# Editing a nanobody against a viral thymidine kinase

The target is a thymidine kinase from a viral metagenome, possibly one domain of it.

Target sequence: MLSLTLGCMFSGKTTALIQNKVEGVHMILDYDTSDATSYSISLLHSHDGDMVHCIKTKALMSIDISTADIISINEAQFFPDLVSFVQDALKQRKRVYVYGLDGDFQQKPFGDILSLIPFADSYTKLYARCVCGARAPFSKRTSTNTLQYAPHDTYRPSCRDCLTHV

Starting nanobody, numbered sequentially rather than by an antibody scheme: QVQLQESGGGLVQSGGSLRLSCAASRNISIFIAMGWYRQAPGNQRELVASINKRGKILYVDSVKGRFTISRDIAENTVYLQMNSLNPEDTAVYYCKGVESKEYYLVDYWGKGTQVTVSS

Co-folded model of the target and the binder:
Amino acid sequence: MLSLTLGCMFSGKTTALIQNKVEGVHMILDYDTSDATSYSISLLHSHDGDMVHCIKTKALMSIDISTADIISINEAQFFPDLVSFVQDALKQRKRVYVYGLDGDFQQKPFGDILSLIPFADSYTKLYARCVCGARAPFSKRTSTNTLQYAPHDTYRPSCRDCLTHV
Amino acid sequence: QVQLQESGGGLVQSGGSLRLSCAASRNISIFIAMGWYRQAPGNQRELVASINKRGKILYVDSVKGRFTISRDIAENTVYLQMNSLNPEDTAVYYCKGVESKEYYLVDYWGKGTQVTVSS
């Protein structure tokens, strides 16, 4: 079983991951934005202070999933081995939940996460609230940086109209 | 803008105890969570314990039953009581605070305190 939860920053994806209560051995994988070259045991935090154990990694295929029943993948757009890993996990009959950004700050596809849609049993796009009060499907970068991969940059959720305003 | 300062590290014999303290330069109620991480030479920095603003506590399995995290909001301090220490606990211990800004999380780290457990 493969489920996708997509949406912009602050759309509630991390909260949805943390609140997803499942029966069995649940492995939570989060993209490691640090300079580290291996994985570590850490925590995934929501903005309201919820926390769960996770494994921080840059490479999904490096993780031994043999004992897991359920696998959740956070920040999935950042993993270059996402598709290969998910296909392998499904072949092993794991229940897989994928969470991540569908689009970057320029509304371009982000990584390989969208290529999973044809394989998914279900997918959902979450929304945030714009400062103007409208439904916000987009991540607006508030700096002038043009790199797609900028996990430490500044962002806010935005509706279409506010994407172009300062 | 927020400074975290660890203290209480040192050399201790196997089976001994230490208490680490982390003092914050601002009111720790600004943090949605505070915690302790450790890093041994050649390894990544790894979780030890964390406490959130509502008092929920998580430990890594290797320290469960031996270590206790607590905080004193009035003193702006987080503690780690470490009992039944063994040589594998030897590391630099770092205090971490997590602040939720309007649209992002900010991590604050202390400079670390060395804990050395002799056999």

All structures and binding effects described here are computed predictions, not measurements.

## Step 1

Q: Would a variant with N to W at position 52 and Y to S at position 104 be preferred over the reference, meaning the best design so far?

A: No, the starting design is predicted to bind far better and remains the reference. Its N52, in CDR2, hydrogen-bonds to the backbone of target G49 and rests against M51, while Y104, in CDR3, only grazes target F10 and H47. The variant has no reliable modelled pose. Bulky tryptophan may not fit where asparagine does, but either edit could be responsible.

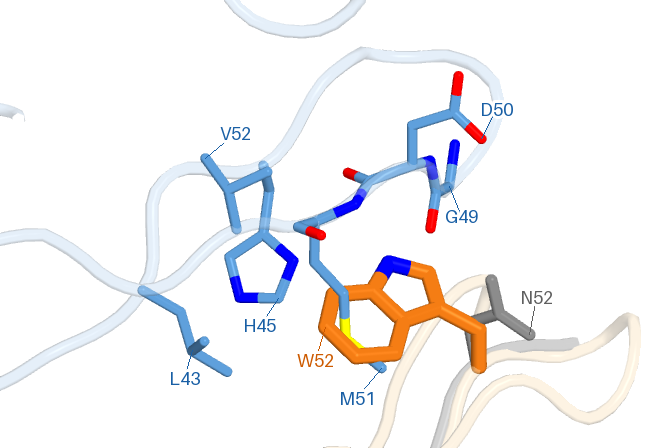
N to W at position 52, laid onto the earlier pose near target G49, D50 and M51, with the old side chain gray, the new one orange and target residues blue. Each close-up shows one of several predicted models, with close polar atoms joined by dashes; the description keeps to bonds found in a majority of the models.

## Step 2

Q: Does Y to F at position 59 leave the target bound more firmly?

A: Yes, more firmly in the prediction, and the edit is carried forward. This CDR2 residue hydrogen-bonds to target H53 through its backbone, so removing the ring's hydroxyl leaves the bond intact. Elsewhere, binder L47 loses contact with target S42. The contacts do not explain the gain.

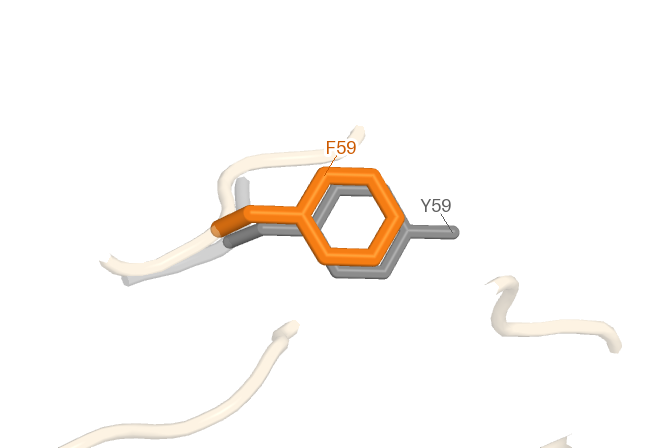
Y to F at position 59, with no target residue close enough to be drawn.

## Step 3

Q: If I to H at position 57 and K to L at position 96 were the only differences from the reference, would binding remain the same?

A: No, predicted binding falls sharply, and both edits are dropped. Binder I57, in CDR2, only brushes target M51, and K96, in CDR3, does the same with target H45. The variant cannot be placed with confidence. Such light contacts hardly explain this, though either residue might support the nanobody's own shape.

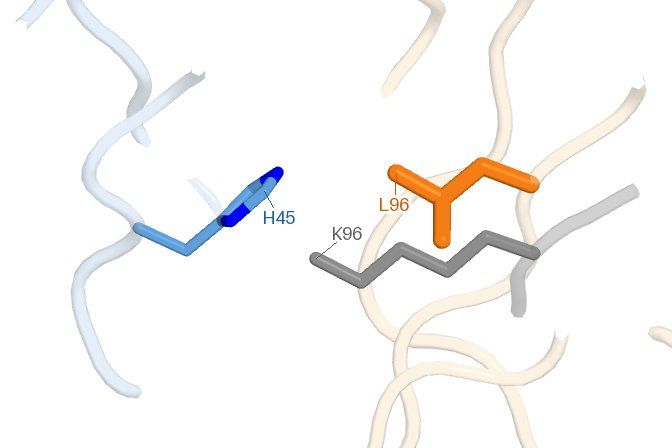
K to L at position 96, beside target H45.

## Step 4

Q: Would F to I at position 59 be preferred for engaging the target?

A: No, the reference is expected to bind far better. Binder F59 has a backbone hydrogen bond to target H53, whereas I59 keeps no consistent contact. Binder Y103 gains contact with target Y155, but framework Y37 and Q44 lose interactions around target S38 and Y39. An aromatic ring may hold this stretch of backbone in place better than a branched side chain does.

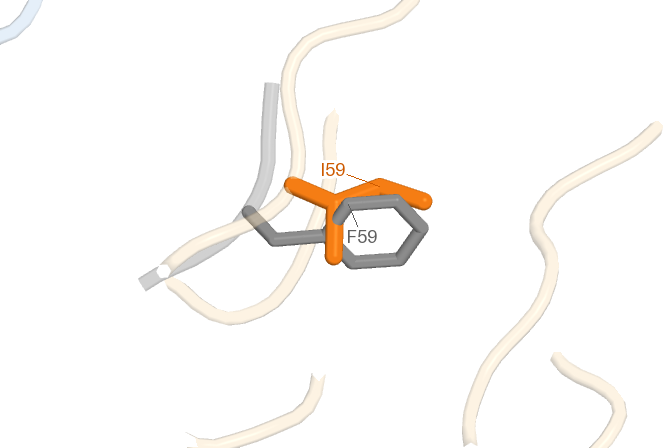
F to I at position 59, with no target residue near enough to show.

## Step 5

Q: Do N to L at position 52 and F to V at position 59 together give a firmer hold?

A: No, the predicted hold is much weaker, so the reference stays. Binder N52 and F59 hydrogen-bond to target G49 and H53, along the same strand, and the variant finds no dependable pose. Leucine lacks asparagine's polar amide, and valine is branched like the isoleucine of step 4, so both edits are plausible causes.

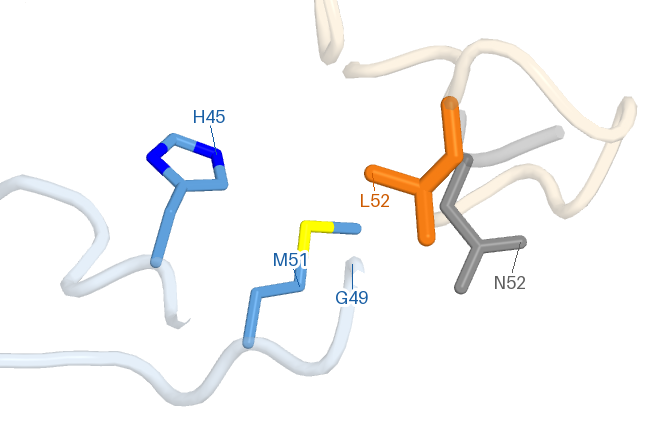
N to L at position 52, near target H45, G49 and M51.

## Step 6

Q: With L to Y at position 105 as the only change, would binding stay the same?

A: No, it is predicted to drop steeply, and the edit is discarded. Binder L105, in CDR3, lies against target H45 and H47. With tyrosine, no trustworthy pose emerges. Leucine's compact, nonpolar shape probably fits against these histidines in a way that a long, flat ring cannot.

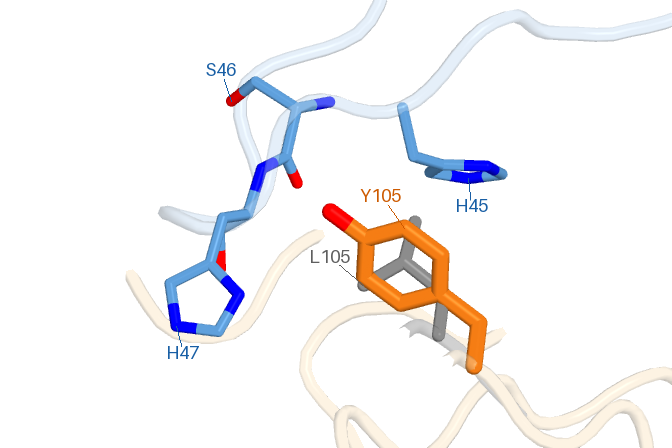
L to Y at position 105, next to target H45, S46 and H47.

## Step 7

Q: Would Y to L at position 103 be preferred over the reference?

A: Yes, it is predicted to bind better and becomes the reference. In CDR3, Y103 rests against target F10, R156 and P157. Leucine keeps F10 and R156 and adds a backbone hydrogen bond to target H47. Neighboring binder Y104 now leans on target F10 and hydrogen-bonds to the backbone of Y155. The smaller hydrophobic side chain seems to let the loop settle more closely.

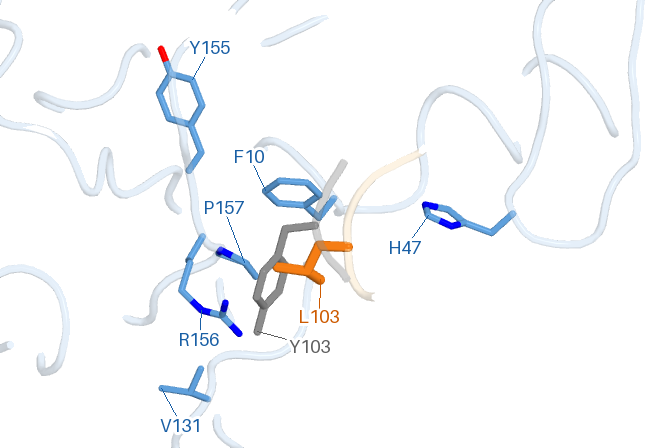
Y to L at position 103, among target F10, H47, Y155, R156 and P157.

## Step 8

Q: Is the target held more firmly with K to L at position 96 and E to L at position 102?

A: No, far less firmly in the model, and neither edit is kept. These charged CDR3 residues are only in glancing contact, K96 with target H45 and E102 with target H47. With both replaced by leucine, the pose is uncertain, which those contacts do not explain. The edit at 96 is shared with step 3, making it a suspect without isolating it.

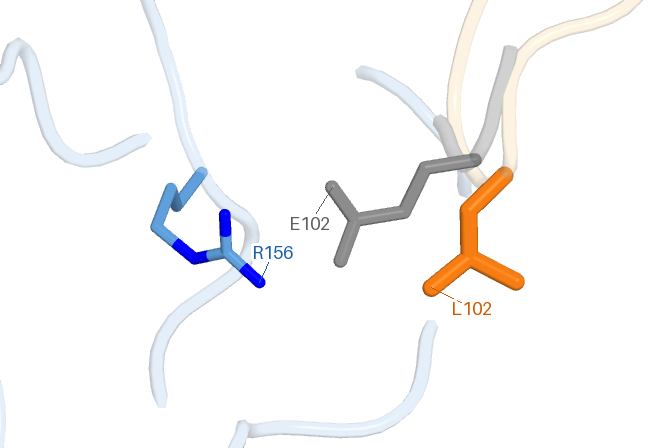
E to L at position 102, laid onto the earlier pose near target R156.

## Step 9

Q: If L to H at position 105 were the only difference, would binding be unchanged?

A: No, computed binding decreases greatly, and L105 stays. Leucine covers target H45 and H47, while the histidine variant has no convincing pose. Histidine is smaller than tyrosine, so size alone is unlikely to be the trouble. The site appears to prefer an aliphatic side chain to a ring bearing polar atoms.

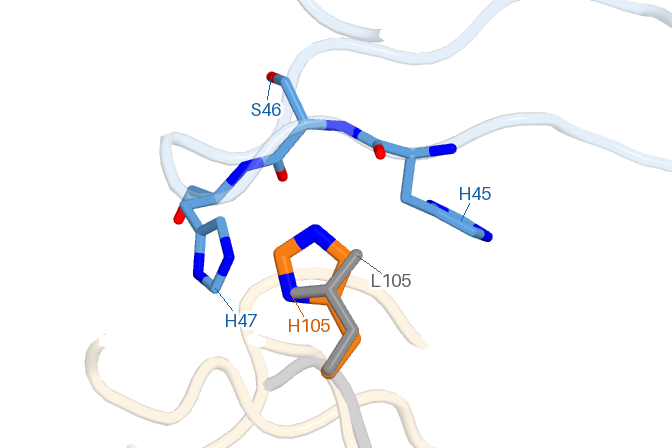
L to H at position 105, laid onto the earlier pose by target H45, S46 and H47.

## Step 10

Q: Would the variant with L to A at position 103 engage the target better?

A: No, the reference is predicted to bind better and is retained. Binder L103 contacts target F10 and R156 and hydrogen-bonds to H47, but alanine only skims F10 and Y155. Binder Y104 also loses its hold on target F10 and Y155. Smaller is not always better here: the position apparently needs enough hydrophobic bulk to seat the loop.

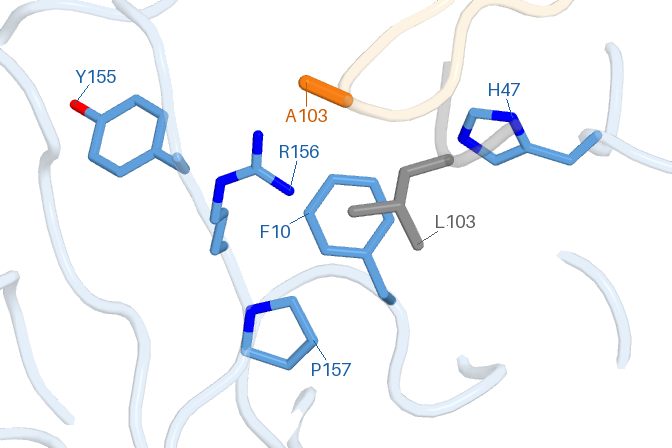
L to A at position 103, with target F10, H47, Y155, R156 and P157.

## Step 11

Q: Do R to H at position 54 and L to S at position 105 leave the target more firmly bound?

A: No, the modelled binding is much weaker, and both are dropped. Binder R54, in CDR2, forms a salt bridge with target D50 and a hydrogen bond to the backbone of D48, while L105 sits against target H45 and H47. The variant's placement is unreliable. Histidine is shorter than arginine and mostly uncharged, and serine offers little nonpolar surface, so either could be costly.

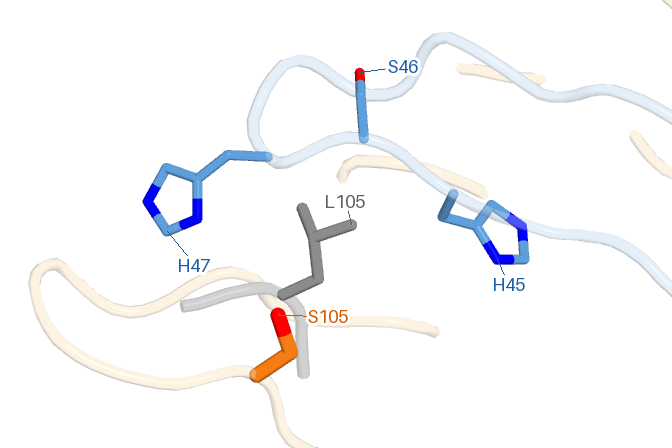
L to S at position 105, near target H45, S46 and H47.

## Step 12

Q: If I to T at position 32 and S to G at position 50 were the only differences, would binding remain the same?

A: No, it is predicted to increase, and both edits are carried forward. In CDR1, I32 rests against target H47 and G49. Threonine stays against G49 and hydrogen-bonds to the backbone of both, a plausible benefit of adding a hydroxyl. In CDR2, S50 lies against target M51, whereas glycine only grazes L43 and M51.

The framework contacts shift too: binder Q44 trades target Y39 and S40 for A36 and a hydrogen bond to T37, and binder E46 meets target S40. Neither edit can be credited alone.

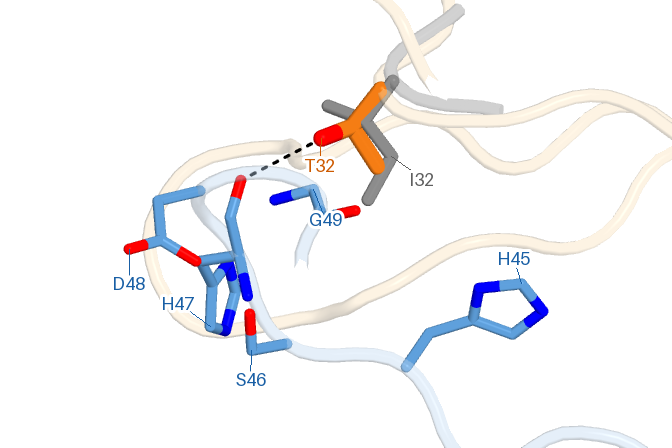
I to T at position 32, alongside target H47, D48 and G49.

## Step 13

Q: Would Y to A at position 104 be preferred over the reference?

A: No, the reference has the better predicted binding and stays. Binder Y104 lies against target F10 and hydrogen-bonds to the backbone of Y155, while alanine merely brushes F10 and H47. More distant contacts also go, including binder Q44 with target T37 and binder E46 with target S40. Though peripheral at the start, the tyrosine now seems to help steady the interface.

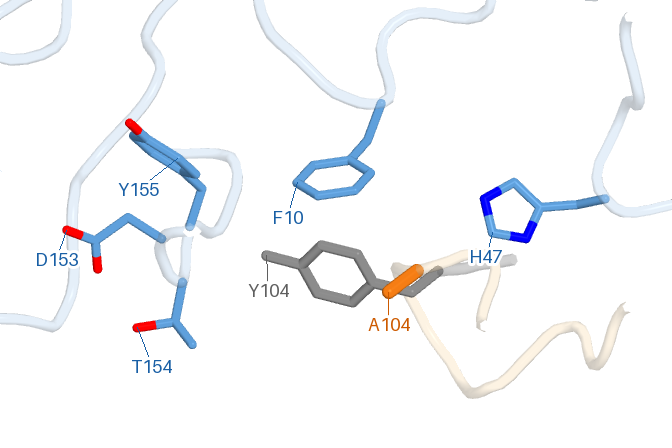
Y to A at position 104, near target F10, H47 and Y155.

## Step 14

Q: Is the target bound more firmly with F to Y at position 59 and L to Y at position 103?

A: No, less firmly by prediction, so F59 and L103 stay. Binder position 59 keeps its backbone bond to target H53. At 103, tyrosine touches target F10, R156 and P157, as leucine does in this reference, but lacks the backbone bond to H47. Binder S100 gains a bond to that histidine's backbone, while binder Q44, N52 and L58 lose contacts. The result agrees with steps 2 and 7 without separating the two reversals.

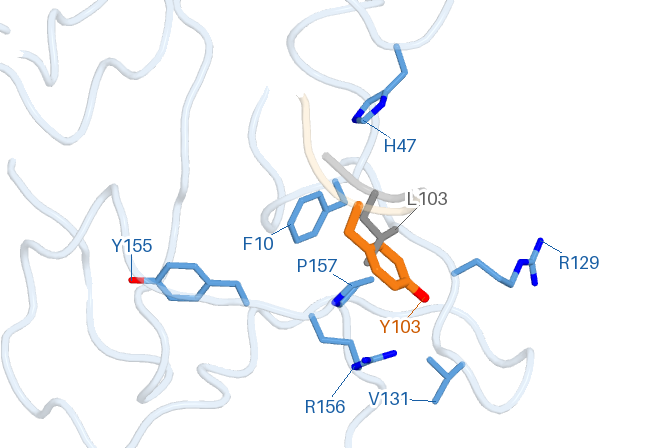
L to Y at position 103, among target F10, H47, R156 and P157.

## Step 15

Q: With only V to L at position 98, would binding stay the same?

A: No, expected binding falls a long way, and the edit is dropped. Binder V98, in CDR3, sits against target H45, and the leucine variant yields no credible pose. Both residues are hydrophobic, which points to shape: leucine reaches farther and may crowd the histidine.

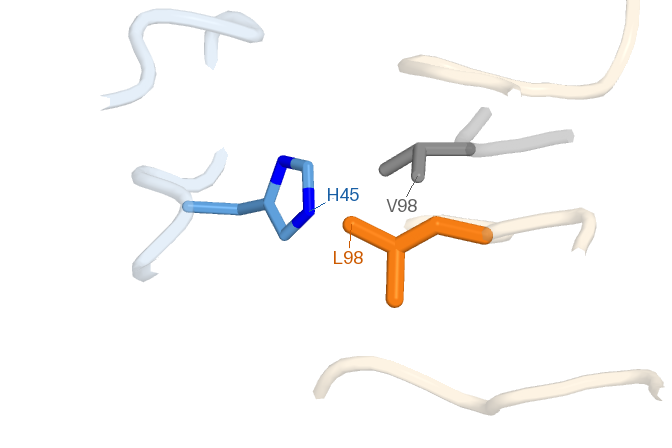
V to L at position 98, beside target H45.

## Step 16

Q: Would V to I at position 98 be preferred for engaging the target?

A: No, the reference is predicted to bind better, though the gap is smaller than with leucine. Isoleucine keeps valine's contact with target H45, but binder L103 loses target P157. Branching next to the backbone, as valine does, may preserve the fit, while the extra carbon may nudge the loop. V98 stays.

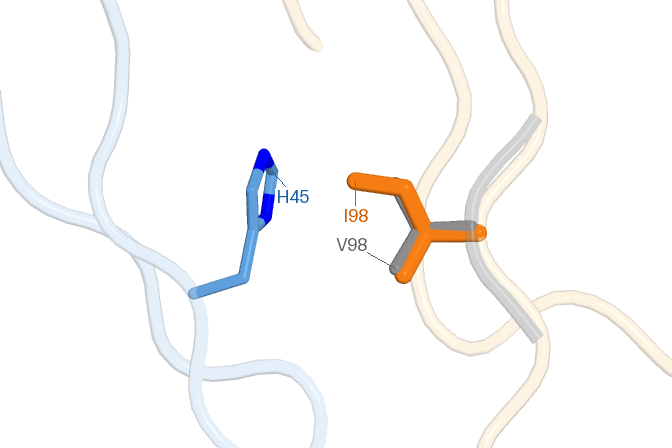
V to I at position 98, against target H45.

## Step 17

Q: Does N to L at position 52 leave the target more firmly bound?

A: No, much less firmly in the prediction, and N52 stays. The asparagine hydrogen-bonds to the backbone of target G49 and lies against G49 and M51. With leucine, no pose is well supported. Leucine is similar in size, so the missing polar amide is the likely cause, which also fits steps 1 and 5.

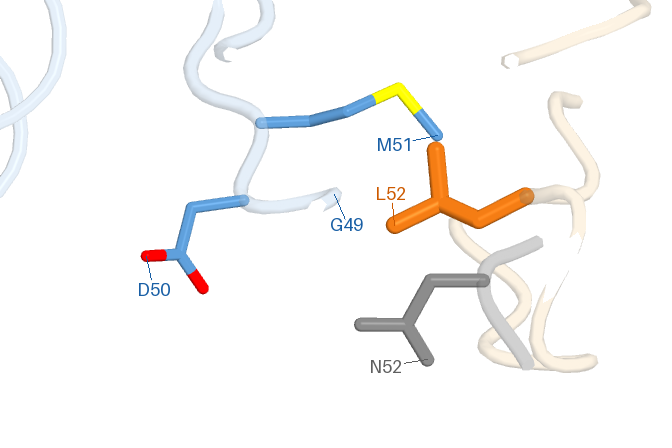
N to L at position 52, near target G49, D50 and M51.

## What this target wants from a binder

The best design comes from step 12 and carries I to T at position 32, S to G at position 50, Y to F at position 59 and Y to L at position 103. It is predicted to bind far better than the start, with a confidently modelled interface.

Final sequence: QVQLQESGGGLVQSGGSLRLSCAASRNISIFTAMGWYRQAPGNQRELVAGINKRGKILFVDSVKGRFTISRDIAENTVYLQMNSLNPEDTAVYYCKGVESKELYLVDYWGKGTQVTVSS

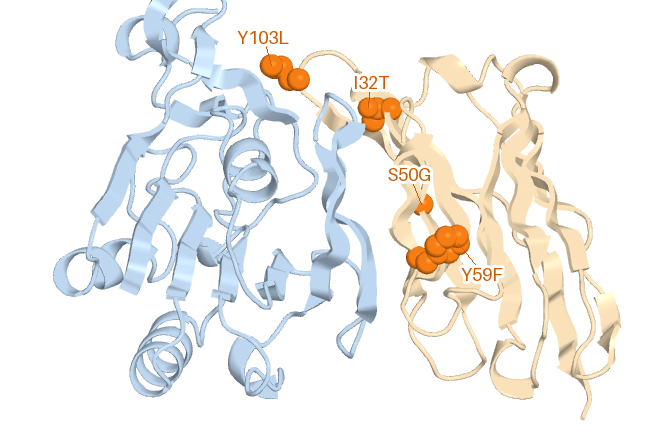
The final complex, with the target pale blue, the binder pale orange and side chains that differ from the start as orange spheres.

Around target H45 and H47, the predictions favor closely fitted aliphatic side chains: binder V98 and L105. Against target F10 and Y155 to P157, they favor a medium hydrophobic residue, L103, beside an aromatic hydrogen-bond donor, Y104.

Along target H47 to G49, they favor polar partners for the backbone, above all binder N52. Binder T32 fits this pattern, though it is tested only with G50, and so does R54, which also pairs with target D50 but is never edited alone. At binder position 59, whose backbone meets target H53, phenylalanine fares best. Binder Q44, E46, L47 and L58 complete the modelled interface without being tested.

The predictions argue against hydrophobic replacements at binder position 52, branched aliphatic residues at 59, anything larger than valine at 98, alanine at 103 or 104, and rings or polar residues at 105. Leucine at 96 also warrants caution, although it appears only in paired edits.